# Side-chain replacements in a minibinder against a response regulator domain

The target is a response regulatory domain-containing protein from unclassified Betaproteobacteria, and the sequence used may cover only one domain.

Target sequence: MATNILVVDDNPDLGLTLKLALELEGYAAEIATTGTEALARQRQNPAHVVITDIFMPDSDGFELIGTVKREFPATRIIVMSGGGQKLKRDYLSSAELMGVDATLQKPFEIGDLLKVLKSF

Starting binder, 92 residues: DEDDEEDFEKAFRQVLKAASSSSSSDGSDAIETVVYFLRAAIKRLGKGKSSDGPSKKTRKKIEKKEKAIKRFLSSFDSEQRHRIIRLLLQFL

Co-folded model of the target and the binder:
Amino acid sequence: MATNILVVDDNPDLGLTLKLALELEGYAAEIATTGTEALARQRQNPAHVVITDIFMPDSDGFELIGTVKREFPATRIIVMSGGGQKLKRDYLSSAELMGVDATLQKPFEIGDLLKVLKSF
Amino acid sequence: DEDDEEDFEKAFRQVLKAASSSSSSDGSDAIETVVYFLRAAIKRLGKGKSSDGPSKKTRKKIEKKEKAIKRFLSSFDSEQRHRIIRLLLQFL
């Protein structure tokens, strides 16, 4: 059985890029563009790994993390921070305090993501 | 339908040919050309979708185009492919 991954990012082009990259590595991957969609998909078909952006303008990424950890304690969580100058160390530190399994800063090397995935 | 996939494959070969003729010391110009092509291809896949979600035929066309993009990415060695993906993540 392939590890299934849920990628959550409000940018559907970025989500698609990650989906295709992960599929080339043998993972099954799906995309959600909001926290609400992500939770609906997670409840219907629980992913082994959720990869989520914190900065989603129509969704609270921390609320998604908290809900996934509470409802799906076996699901691993990787947080990727939004790109550009708005990235703040405080948001990644807050995600780390919530006990997420890894954090990545965009733009990240896909190889770094793959190393994290293989460590699970 | 098939014509769309052939157009992708033809474009892929032309991009590879252009990238191969680049004289950049680390292949930066070639990689940038590939990234611009892929960015456009990815954005095109996201456009024009139905409000009710894609039909079976449209979904199958999307899957064919996704497969073509994956084949194209597979034609690069892993180091180059990872650079391309990183740049896509940066420019998307």

The site comprises the target helix spanning Pro12 to Glu25, the preceding Asn11, and the stretch from Pro107 to Leu114. The binder meets it mainly through helices 2, 3 and 4.

All structures and binding outcomes here are computed, and none is measured. Each round makes replacements in the reference, the best design so far, which is initially the starting binder.

## Round 1: Ile42Arg and Leu89Tyr

With arginine in place of Ile42 and tyrosine in place of Leu89, predicted binding is greatly reduced. In the reference, Ile42 rests against target Asp13, and Leu89 sits among target Leu14, Leu18 and Phe108. The variant has no reliable pose, but a hydroxyl may be unwelcome in that nonpolar cluster.

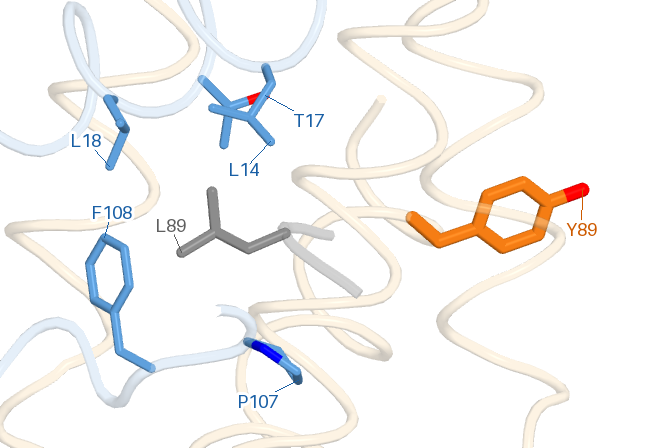
Tyrosine in place of Leu89, overlaid on the reference pose near target Leu14, Leu18 and Phe108, with the old side chain gray, the new one orange and target residues blue. These views use one predicted model apiece and draw its polar contacts as dashes; the discussion ignores those that don't recur across predictions.

## Round 2: Lys43Tyr and Leu89Tyr

Tyrosine in place of both Lys43 and Leu89 ranks far lower. Again the complex cannot be modelled with confidence. Tyr43 lacks the charge for lysine's salt bridge to target Asp13, although the recurrence of Tyr89 also casts suspicion on that residue.

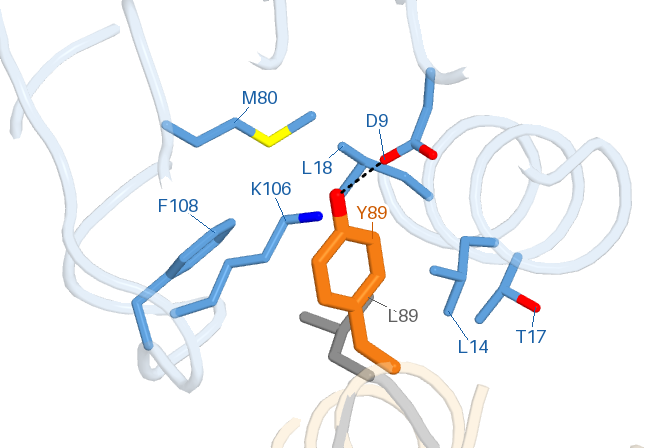
Tyrosine in place of Leu89, with target Leu14, Leu18 and Phe108.

## Round 3: Ile69Glu and Arg86Lys

Glutamate in place of Ile69, with lysine in place of Arg86, is predicted to impair binding severely. No dependable pose emerges. Lysine retains the charge that pairs Arg86 with target Glu109, so the likelier problem is an acid where Ile69 meets target Leu20.

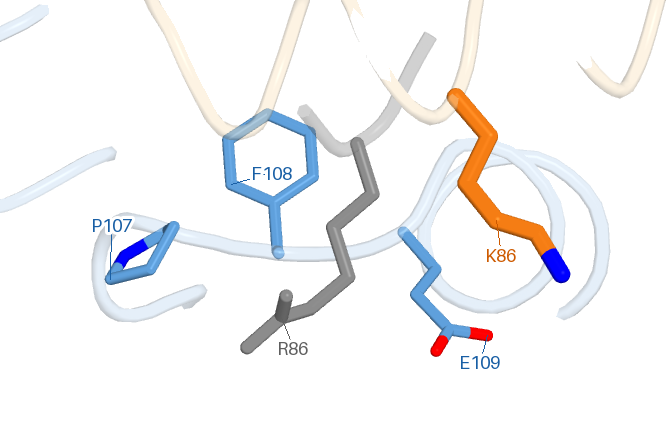
Lysine in place of Arg86, with target Pro107, Phe108 and Glu109.

## Round 4: Leu45Val and Ile85Arg

Predicted binding is much weaker with valine in place of Leu45 and arginine in place of Ile85. Leu45 normally contacts target Leu16, and Ile85 lies against target Ala21 and Ile110. The variant's placement is uncertain, but a long, charged side chain plausibly fits poorly between the latter two.

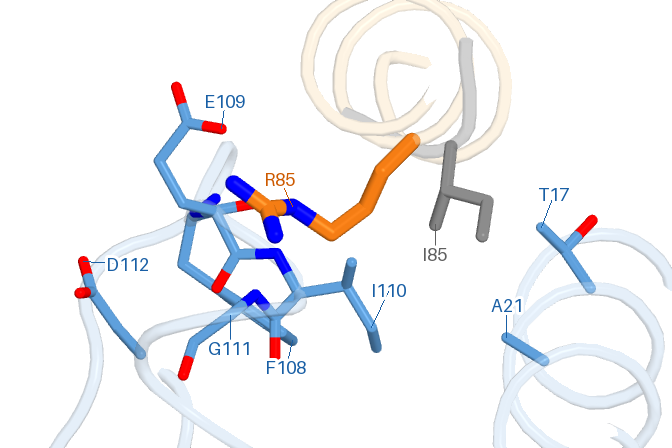
Arginine in place of Ile85, overlaid on the reference pose near target Thr17, Ala21 and Ile110.

## Round 5: His82Phe and Leu92Phe

Phenylalanine in place of both His82 and Leu92 leaves predicted binding essentially unchanged. Phe82 keeps histidine's contact with target Ile110 and adds Glu25, Gly111 and Leu114. Phe92 retains the backbone hydrogen bond to target Asn11 and the contact with Asp13, while reaching Leu14 and Thr17. The wider contact brings no evident gain, and the reference stays.

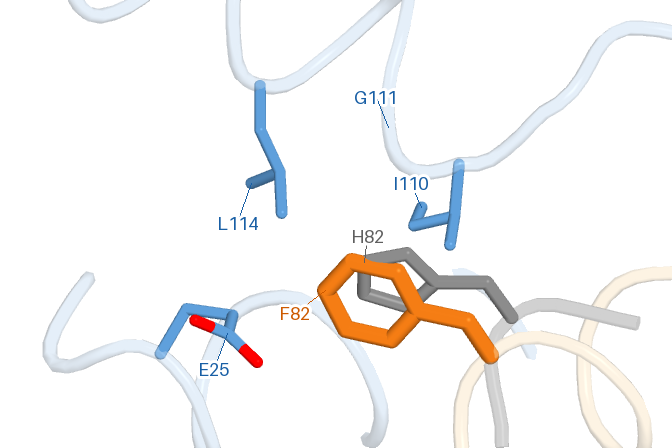
Phenylalanine in place of His82, with target Glu25, Ile110, Gly111 and Leu114.

## Round 6: Leu73Phe and Gln90Ser

A variant with phenylalanine in place of Leu73 and serine in place of Gln90 ranks far lower. It yields no trustworthy pose. The ring may crowd target Leu24, which Leu73 touches, or serine may fall short of Gln90's partner, target Pro107.

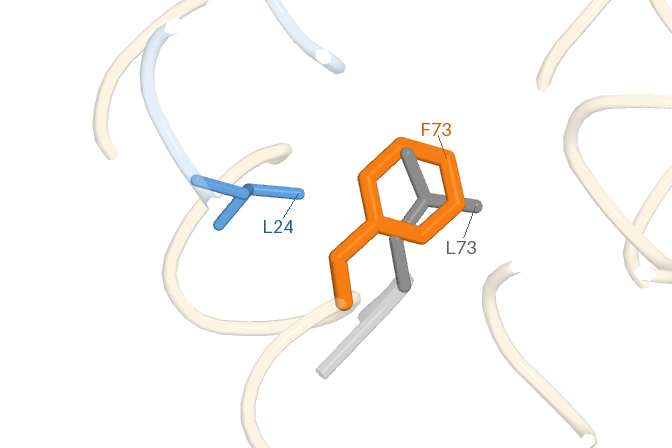
Phenylalanine in place of Leu73, with target Leu24.

## Round 7: Glu66Gln and Arg86Tyr

With glutamine in place of Glu66 and tyrosine in place of Arg86, predicted binding is about the same. Gln66 still covers target Leu16 and Leu20, shedding both a salt bridge to Lys19 and a like-charge approach to Glu23. Tyr86 gives up the bridge to target Glu109 but lies along Pro107, Phe108 and Glu109. Gains and losses may cancel, and neither replacement is kept.

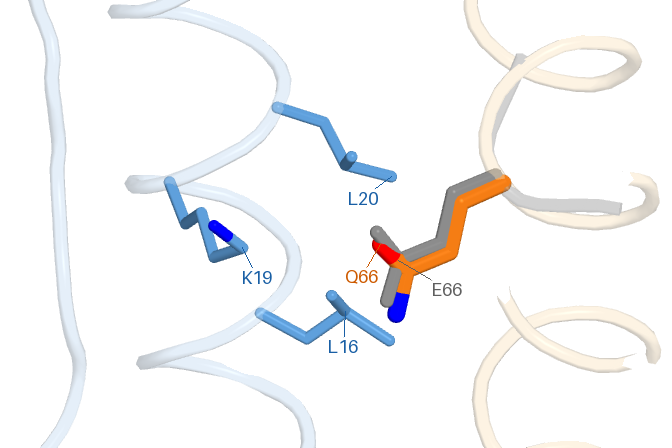
Glutamine in place of Glu66, with target Leu16, Lys19 and Leu20.

## Round 8: Ile69Val and Leu89Phe

Valine in place of Ile69, with phenylalanine in place of Leu89, is predicted to impair binding greatly. Val69 still reaches target Leu20. Phe89 keeps target Leu18 and Phe108 but exchanges Leu14 for Thr17, hinting that a flat ring fits differently from leucine. These small shifts hardly explain so large a loss.

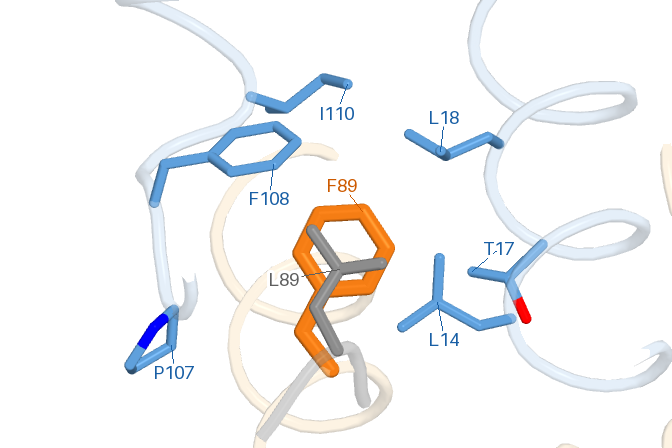
Phenylalanine in place of Leu89, with target Leu14, Thr17, Leu18 and Phe108.

## Round 9: Ile42Glu and Leu92His

Glutamate in place of Ile42 and histidine in place of Leu92 make predicted binding much weaker. Both original residues touch target Asp13. With no credible pose to inspect, repulsion between Glu42 and that aspartate is only a plausible cause.

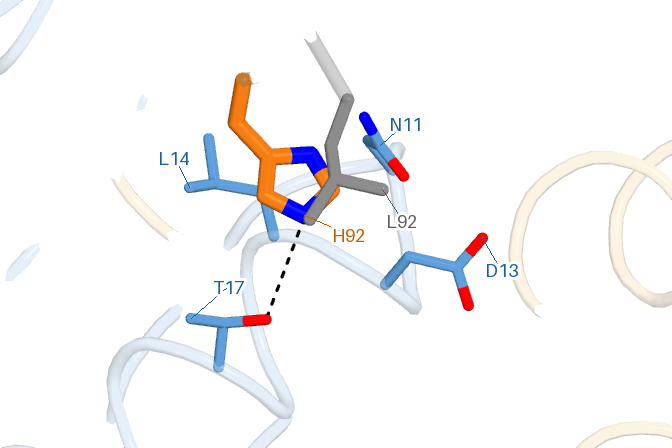
Histidine in place of Leu92, with target Asn11, Asp13, Leu14 and Thr17.

## Round 10: Lys70Arg and Leu88Glu

Predicted binding is reduced with arginine in place of Lys70 and glutamate in place of Leu88. Arg70 preserves contact with target Leu20 and Leu24 and the salt bridge to Glu23, but approaches the positive Lys19. Glu88 puts a charge against target Thr17, and binder Leu89 loses target Phe108. Any of these could contribute.

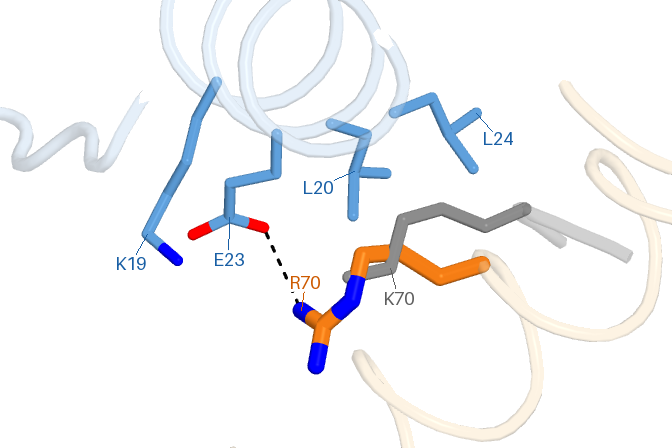
Arginine in place of Lys70, with target Lys19, Leu20, Glu23 and Leu24.

## Round 11: Leu45Val and Gly46Ala

Valine in place of Leu45, with alanine in place of Gly46, is predicted to improve binding. Val45 maintains contact with target Leu16. Where glycine makes no steady contact, Ala46 meets target Pro12 and Asp13, and its methyl group may also stabilize helix 2. Binder Ile42 gains target Leu16, and binder Arg81 forms a salt bridge to target Glu25.

This design becomes the reference. Its tolerance of Val45 points to Arg85 as the main liability in round 4.

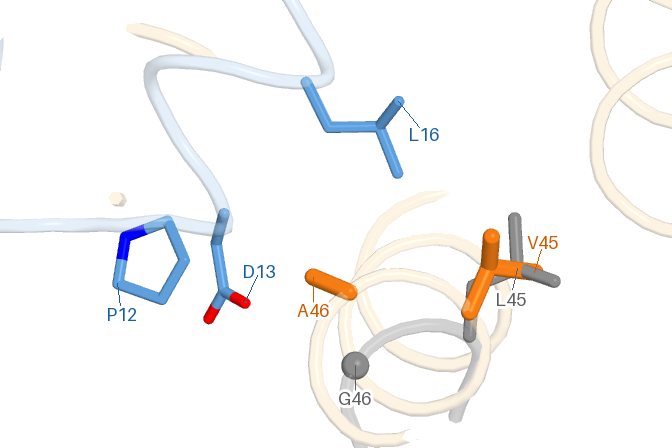
Valine in place of Leu45 and alanine in place of Gly46, with target Pro12, Asp13 and Leu16.

## Round 12: Ile69Tyr and Leu89Phe

With tyrosine in place of Ile69 and phenylalanine in place of Leu89, the design ranks far lower. Tyr69 adds target Leu16, and Phe89 adds target Thr17 and Ile110. However, the binder shifts, and its Ile42 and Val45 lose Leu16. The bulky rings may gain contacts by displacing helix 2.

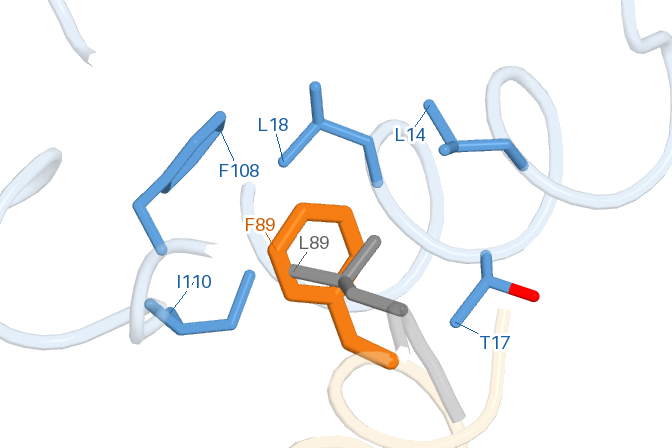
Phenylalanine in place of Leu89, with target Leu14, Thr17, Leu18, Phe108 and Ile110.

## Round 13: Glu66Val and Ser74Ile

Predicted binding is sharply reduced by valine in place of Glu66 and isoleucine in place of Ser74. Ile74 rests on target Leu24, which serine only grazes. Val66 loses target Leu16 and Lys19 and scarcely reaches Leu20, from which binder Ile69 also separates. Since Gln66 is tolerated in round 7, length may matter more than charge here.

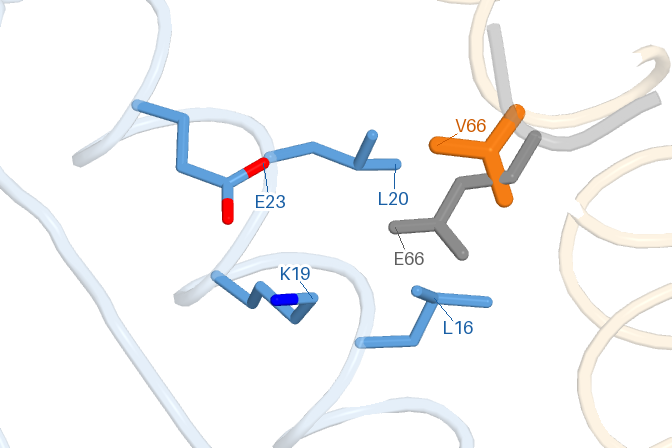
Valine in place of Glu66, with target Leu16, Lys19, Leu20 and Glu23.

## Round 14: Ile42Val and Leu89Val

Valine in place of both Ile42 and Leu89 gives much weaker predicted binding. Val42 keeps target Asp13 and Leu16, whereas Val89 retains only target Leu14, losing Leu18 and Phe108. It is probably too short to fill the cluster.

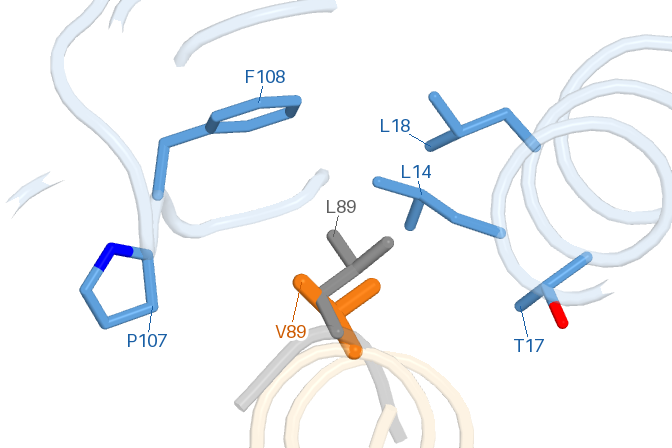
Valine in place of Leu89, with target Leu14, Leu18 and Phe108.

## Round 15: Ala46Gly and Arg86His

Glycine in place of Ala46, with histidine in place of Arg86, ranks lower. Gly46 only brushes target Pro12 and Asp13, and His86 touches target Glu109 without a salt bridge. Binder Glu66 also loses target Leu20. The result fits a useful role for Ala46 but does not isolate it.

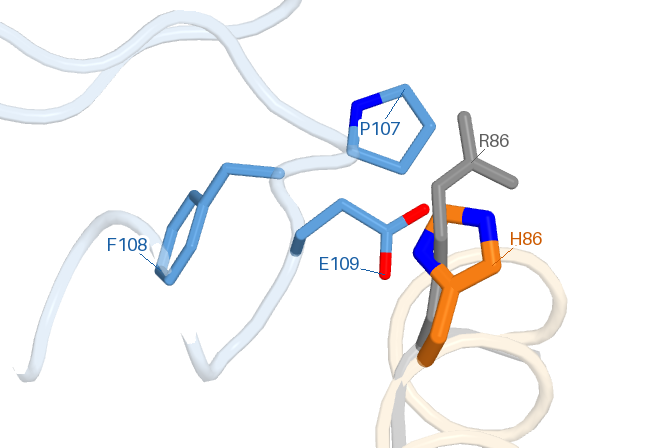
Histidine in place of Arg86, with target Pro107, Phe108 and Glu109.

## Round 16: Arg39Ile and Ser74Arg

With isoleucine in place of Arg39 and arginine in place of Ser74, predicted binding is improved. Position 39 has no steady target contact before or after. Arg74 lies against target Leu24, presumably through its aliphatic stem, while binder Arg81 loses its bridge to target Glu25. Ile74 also reaches Leu24 in round 13, so this contact alone may not explain the gain. Both replacements are kept.

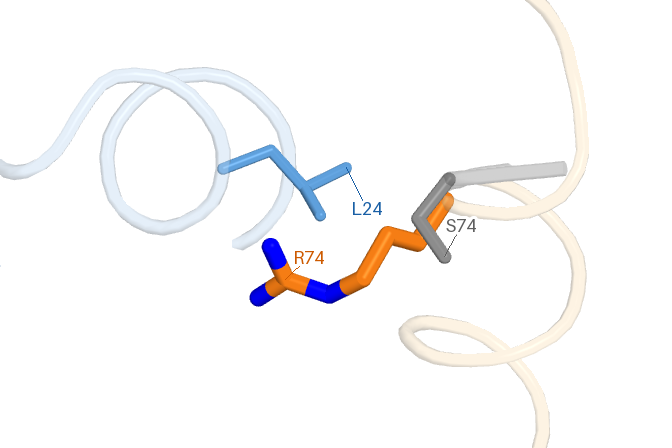
Arginine in place of Ser74, with target Leu24.

## The final design

The round 16 design is the best overall. It carries Ile39, Val45, Ala46 and Arg74, ranks higher than the start and has a confidently predicted interface.

Final sequence: DEDDEEDFEKAFRQVLKAASSSSSSDGSDAIETVVYFLIAAIKRVAKGKSSDGPSKKTRKKIEKKEKAIKRFLRSFDSEQRHRIIRLLLQFL

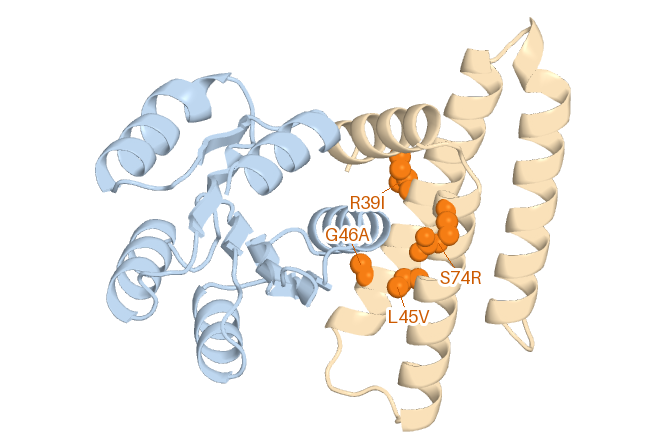
The final complex, with the target pale blue, the binder pale orange and side chains that differ from the start as orange spheres.

## What the target wants from a binder

The predictions favor a closely fitted aliphatic core, though paired replacements leave individual contributions uncertain. Binder Leu89 sits against target Leu14, Thr17, Leu18 and Phe108, and every variant with tyrosine, phenylalanine or valine there ranks far lower. Binder Ile85 covers target Ala21 and Ile110, Leu88 meets Thr17, and Ile69 and Leu73 cover Leu20 and Leu24.

On helix 2, the favored combination is Ile42, Val45 and Ala46 against target Pro12, Asp13 and Leu16. Around the core, the predictions favor long polar side chains: binder Lys43, Glu66, Lys70 and Arg86 pair with target Asp13, Lys19, Glu23 and Glu109, respectively, and Arg74 rests on Leu24. The bridges from 66 and 86 appear replaceable when packing is preserved.

The predictions argue against charges at binder positions 42, 69, 85 and 88, rings at 69, 73 and 89, and shortening at 66 or 89. Rings are tolerated at 82, 86 and 92, but without a predicted gain in binding.